Scientist: The target is the ribonuclease VapC, from the Terrabacteria group.

Target sequence: MTSADSDPCLLDTSAAIAFVVGDHEHHSRTVEALRDRERGLSGHAAFETFSVLTRLPTPARLTPKTAARILATNFPHTRFLTAEGAAALLGSMAARGLAGGAVYNALVGAVALEHQLPLVTRDLRALGTYRRLGVSVELLS

Starting binder sequence: MKNMRKLSEEEEKEYKRLYTEFLDVQIGLRGDPEILEEVMEDLEKVIEEGNIDDLMKFFRETIEKYKNR

Predicted complex (target, then binder):
């Protein structure tokens, strides 16, 4: 058996926000689901999460310094595409039928695929893109 | 934002639902940065000038306007 007590995963922005924002409706369940796992943000989702945290409705809004610390502390295993992986993904967009906002979901999903890690999401709209890419998805309710 | 009145249990549940749905809309608007910036500027005005009821109304209106984009 691998190191199952750490069971690594990547999160997209929807899951990450639920994990760190106490006023999020699904915060408690997300924390219960993920507290014992090795967690990382999935590429572009790291930048999206940082952006959202620094623009939260008051009083939960974080300074950039605090947001950076929260991300480093809660998501120490964040992963990114290699330059080659990024170029290959970009070159495949048309053939994959990806356009508009789905491009950002593809950026997130491609990281999980490249690193062979499951992607945790709450975003039902993104599932189509993740599954189109072949990502192993864990949907939180 | 002005001093927040105490919310009932029902109101707190509704607030969390609206807050959650607003965050989903915010994430979904990343592909349309001009609209997103306008939404976030309006949020800042509500936070500065309004109360919790104004904020919840802003969330409802924003969710309704953009949830299907």

Every structure and every effect on binding discussed here is a computational prediction, not a measurement.

In the first step, what does Met1Leu + Ser8Asn + Leu43Gln do to the binder's affinity?

Colleague: Raises it, by prediction, so this becomes the parent sequence. Leu43, on the binder's second helix, lies against target Pro57, whereas glutamine's amide hydrogen-bonds to the backbone of target Arg55. Binder Arg17 also settles against target Glu25. Neither Leu1 nor Asn8 holds a lasting contact, so the new bond is a plausible cause, but the three replacements aren't tested apart.

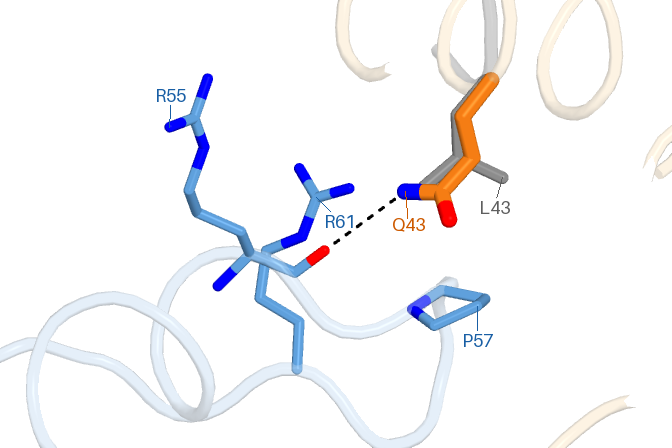
Leu43Gln near target Arg55, Pro57 and Arg61, with the old side chain gray, the new one orange and target residues blue. The close-ups each come from a single predicted structure, whose polar contacts are dashed; only those that persist from model to model count as bonds in the text.

Scientist: What's the verdict on Arg30His?

Colleague: Favourable: predicted binding improves, and the replacement joins the parent sequence. Arg30, on the first helix, forms a salt bridge with target Glu48, hydrogen-bonds to target Asn105 and touches target Tyr104. Histidine keeps only a contact with Glu48, but binder Gln26 now rests against target Val52, and binder Ile27 reaches target Ile17. Perhaps the shorter side chain lets the helix seat better.

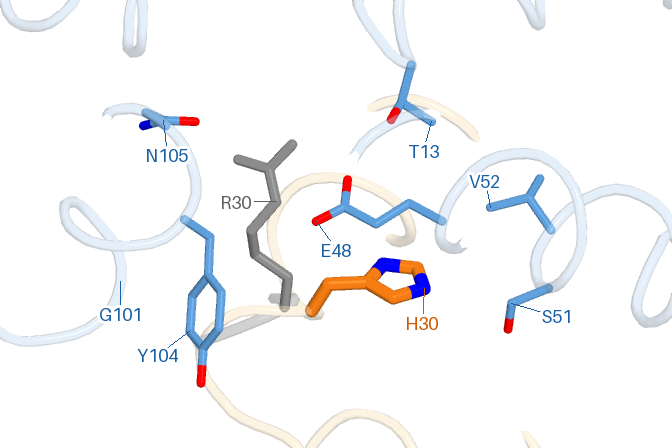
Arg30His among target Glu48, Ser51, Val52, Tyr104 and Asn105.

Scientist: Will Glu44Phe let the binder engage the target more strongly?

Colleague: No, far less strongly in the model. Glu44, on the second helix, pairs with target Arg61. Phenylalanine can't form that salt bridge, and the binder adopts a different pose, with the ring against target Arg69 and Ala72. The charge pair may help hold the original placement.

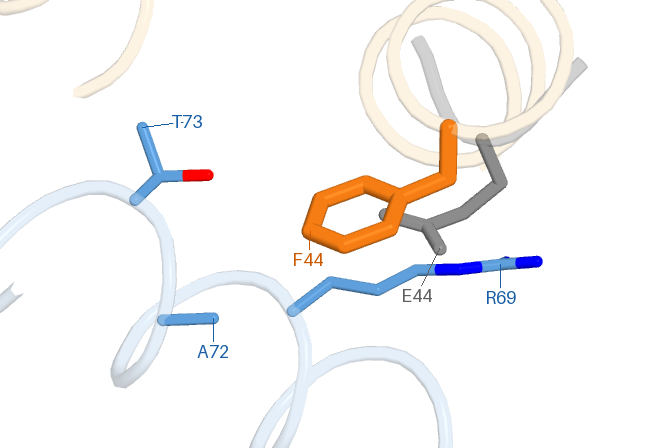
Glu44Phe near target Arg69, Ala72 and Thr73, with the old binder laid onto the new pose.

Scientist: What does Leu23Lys do to affinity?

Colleague: Lowers it sharply, as predicted, and the model finds no convincing placement for the binder. Leu23, on the first helix, makes a hydrophobic contact with target Leu56. Lysine would probably have to shed water from its charged tip to occupy that spot.

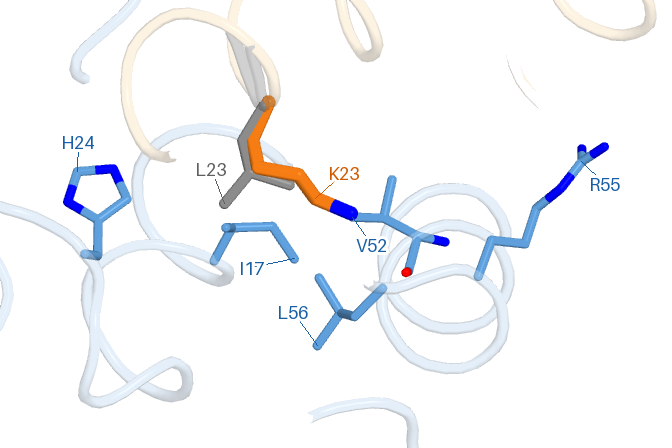
Leu23Lys laid onto the earlier pose, near target Ile17, Val52, Arg55 and Leu56.

Scientist: What's the verdict on Glu37Asp + Phe59Ile + Arg69Tyr?

Colleague: Unfavourable, with much weaker predicted binding. Asp37 keeps glutamate's salt bridge to target Arg55. On the third helix, Ile59 loses phenylalanine's contact with target Pro57, and at the binder's tail, Tyr69 only grazes target Arg125, where arginine made a backbone hydrogen bond. Binder Leu23 shifts from target Leu56 to Ile17, and binder Gln43 loses its hydrogen bond, though His30 gains one to target Ser51. No single replacement can take the blame.

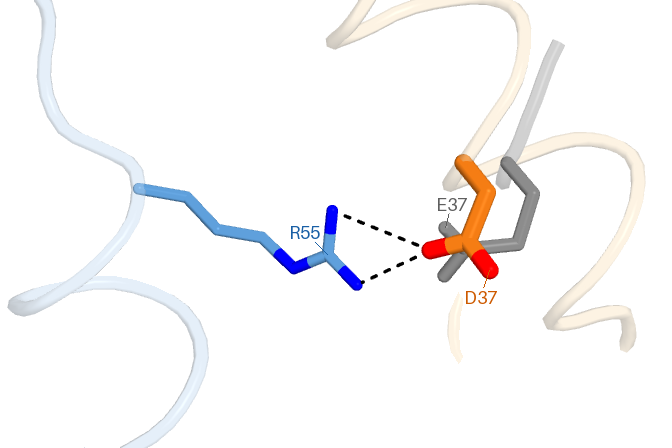
Glu37Asp beside target Arg55.

Scientist: Will Arg17Lys + Met40Asp + Lys67Tyr let it engage more strongly?

Colleague: No, less strongly, the prediction says. Lys17 all but loses arginine's contact with target Glu25. Asp40 stays against target Arg55, as methionine does, and adds a salt bridge, while Tyr67 turns a faint contact with target Arg125 into a backbone hydrogen bond. Binder Gln26 moves from target Val52 to Arg55, and His30 again bonds to target Ser51. The added polar bonds evidently don't make up for whatever the combination costs.

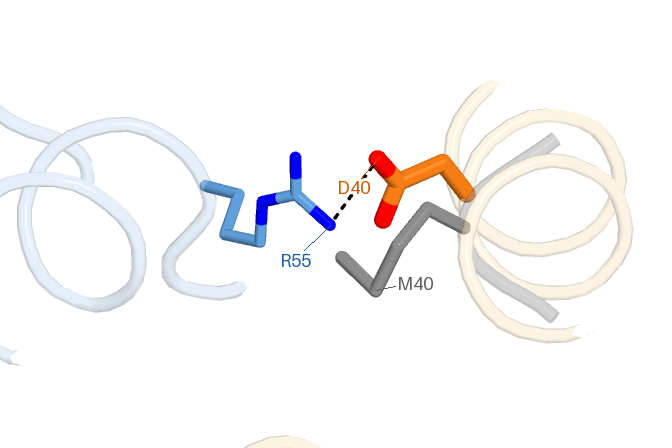
Met40Asp beside target Arg55.

Scientist: What does Glu37Ile do to affinity?

Colleague: Lowers the computed affinity a great deal. Glu37, on the second helix, offers a negative charge to target Arg55, and isoleucine finds no stable partner. Binder Ile47 also comes away from target Pro57, although the bond from His30 to target Ser51 reappears. The salt bridge probably helps anchor this helix, though the earlier aspartate combination shows that keeping it isn't enough.

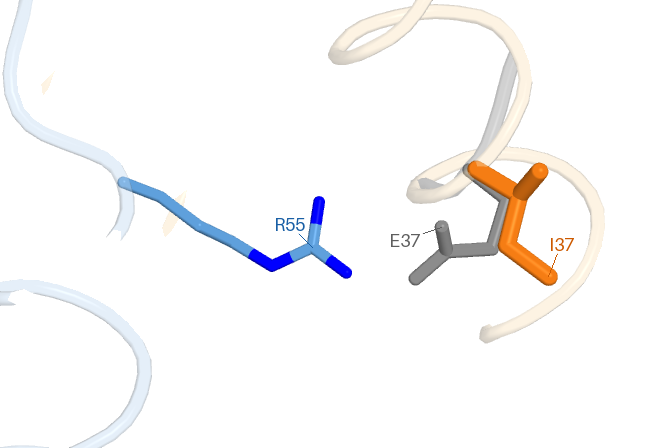
Glu37Ile beside target Arg55.

Scientist: What's the verdict on Ile27Thr?

Colleague: Unfavourable, with far weaker binding expected. Ile27, on the first helix, spans target Thr13 and Ile17, while the smaller, more polar threonine reaches only Thr13. Binder Asp24 also loses its salt bridge to target Arg122, and His30's bond to target Ser51 again brings no rescue. The site seems to need isoleucine's nonpolar bulk.

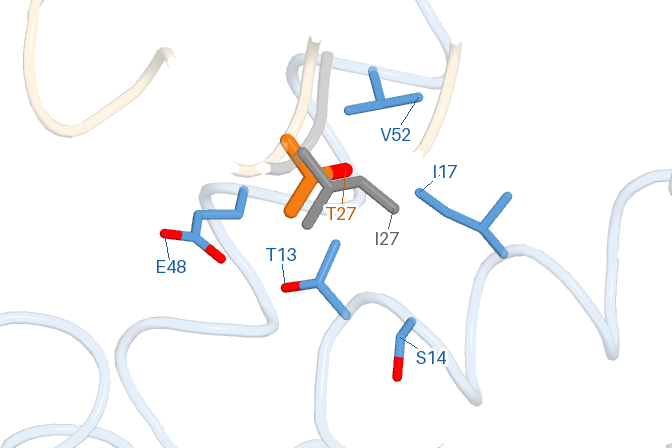
Ile27Thr among target Thr13, Ser14, Ile17, Glu48 and Val52.

Scientist: Will Thr20Asp let it engage more strongly?

Colleague: No, the modelled binding is much weaker. Thr20, on the first helix, sits against target His24 and Glu25 and hydrogen-bonds to the Glu25 backbone. Aspartate preserves all that but puts a negative charge next to Glu25's own. Repulsion may explain why binder Tyr19 leaves target Val21 and Asp23, and binder Ile47 leaves target Pro57.

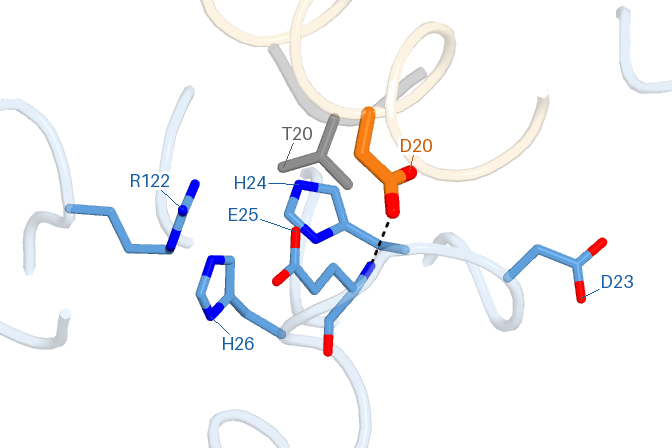
Thr20Asp near target Asp23, His24, Glu25, His26 and Arg122.

Scientist: What does Leu36Ile do to affinity?

Colleague: Lowers it, according to the model. Either side chain only brushes target Arg55 from the second helix, so the contacts don't explain the loss. Isoleucine branches close to the backbone and generally suits helices less well, which might matter here.

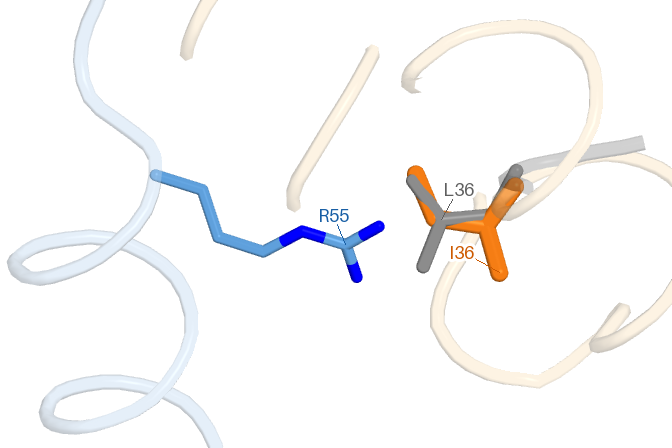
Leu36Ile near target Arg55.

Scientist: What's the verdict on Ile27Glu?

Colleague: Unfavourable: predicted binding drops steeply, and no reliable pose emerges. Glutamate would put a charge where isoleucine meets target Thr13 and Ile17. Together with the threonine result, this suggests the site tolerates polarity poorly.

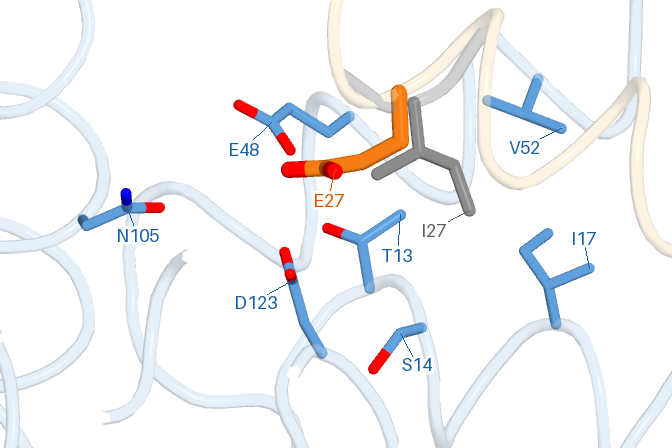
Ile27Glu laid onto the earlier pose, near target Thr13, Ile17, Glu48 and Asp123.

Scientist: Will Tyr19Leu let it engage more strongly?

Colleague: Yes, more strongly by prediction, and this is the new parent sequence. Tyr19, on the first helix, touches target Val21, Asp23 and Pro57. Leucine keeps Asp23 and Pro57 but gives up Val21, and binder Phe59 also leaves Pro57. Those losses don't explain a gain, though a compact, helix-friendly side chain may fit more comfortably between these target loops.

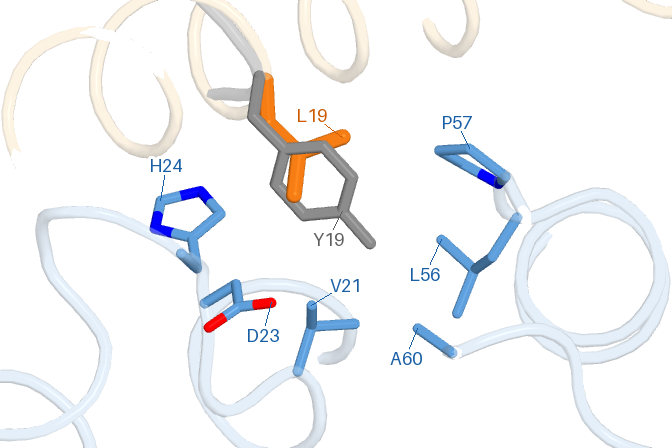
Tyr19Leu among target Val21, Asp23, His24, Leu56 and Pro57.

Scientist: What does Thr20Phe do to affinity?

Colleague: Lowers the predicted affinity. The ring lies against target Val21, Asp23 and His24, but threonine's hydrogen bond to the target Glu25 backbone is gone. Binder Arg17 loses Glu25 and binder Leu19 loses Asp23, although binder Lys16 gains a salt bridge to Asp23. With the aspartate result, this points to a small, uncharged hydrogen-bonding side chain.

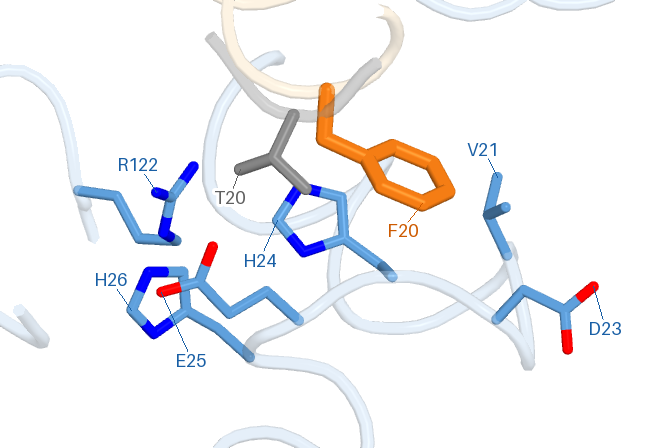
Thr20Phe near target Val21, Asp23, His24 and Glu25.

Scientist: What's the verdict on Leu36Met?

Colleague: Neutral. Computed binding is essentially unchanged, so the parent sequence keeps leucine. Methionine also just skims target Arg55, and binder Leu23 picks up target Ile17 with no clear benefit. Like leucine, methionine suits helices, which fits the idea that isoleucine's branching is the trouble.

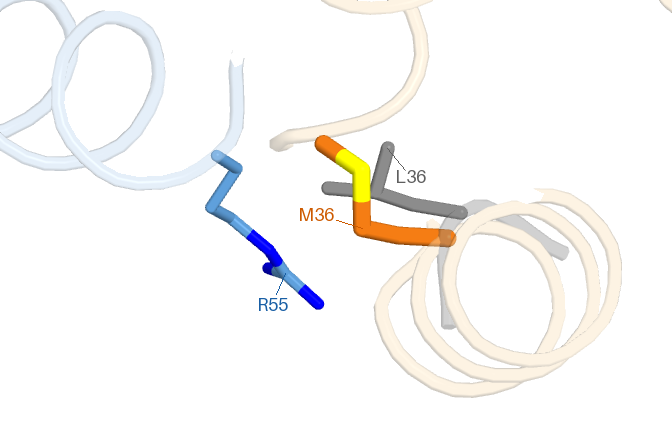
Leu36Met near target Arg55.

Scientist: Will Lys67Asp let it engage more strongly?

Colleague: No, about as strongly in the model, and lysine stays. Lys67, in the binder's tail, has only a glancing contact with target Arg125, and aspartate makes no lasting one despite its complementary charge. The position seems too peripheral for the charge reversal to count.

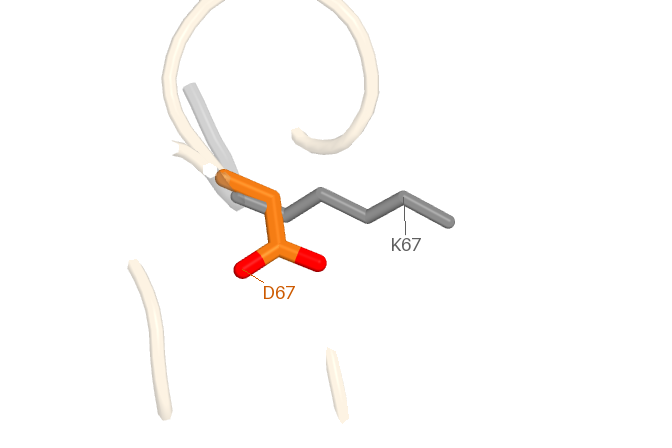
Lys67Asp, with no target residue close enough to be drawn.

Scientist: What does Thr20Phe + Ile27Lys + Glu44Leu do to affinity?

Colleague: Lowers it drastically, by prediction, leaving no trustworthy pose. Phe20 lacks the hydroxyl to bond with target Glu25, Lys27 would bring a charge to target Thr13 and Ile17, and Leu44 can't pair with target Arg61. Each position has already proved sensitive in the predictions, but their shares of this loss can't be separated.

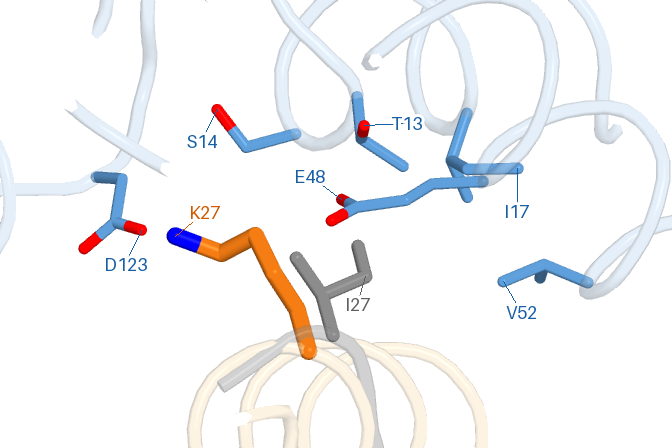
Ile27Lys laid onto the earlier pose, near target Thr13, Ile17, Glu48 and Asp123.

Scientist: Which design comes out best overall?

Colleague: The one carrying Met1Leu + Ser8Asn + Tyr19Leu + Arg30His + Leu43Gln. Its predicted binding is far better than the starting binder's, and its interface is modelled with confidence.

Final sequence: LKNMRKLNEEEEKEYKRLLTEFLDVQIGLHGDPEILEEVMEDQEKVIEEGNIDDLMKFFRETIEKYKNR

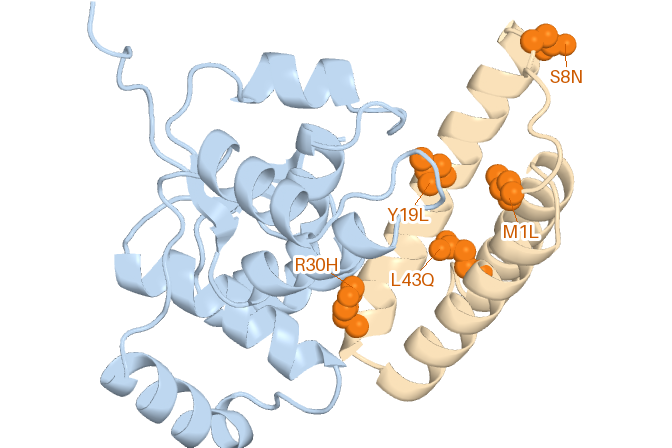
The whole final complex, with the target pale blue, the binder pale orange and the side chains that differ from the start as orange spheres.

Scientist: So what does this target want from a binder?

Colleague: The predictions favour a nonpolar centre on the binder's first helix, with Leu23 against target Leu56 and Ile27 against target Thr13 and Ile17. Around it, they prefer leucine to tyrosine at 19, histidine to arginine at 30, and small, neutral Thr20 bonding to the target Glu25 backbone.

Acidic side chains meet the target's arginines: binder Glu37 pairs with Arg55, Glu44 with Arg61, and Asp24, never replaced here, with Arg122. Binder Gln43 bonds to the Arg55 backbone, though its benefit isn't isolated, and binder Leu19, Ile47 and Leu55 cover target Pro57.

The predictions disfavour charge at binder position 23, polarity at 27, negative charge or a bulky ring at 20, isoleucine at 36, and hydrophobic side chains in place of the glutamates at 37 and 44. They favour keeping that nonpolar centre and its surrounding charge pairs intact over simply adding contacts.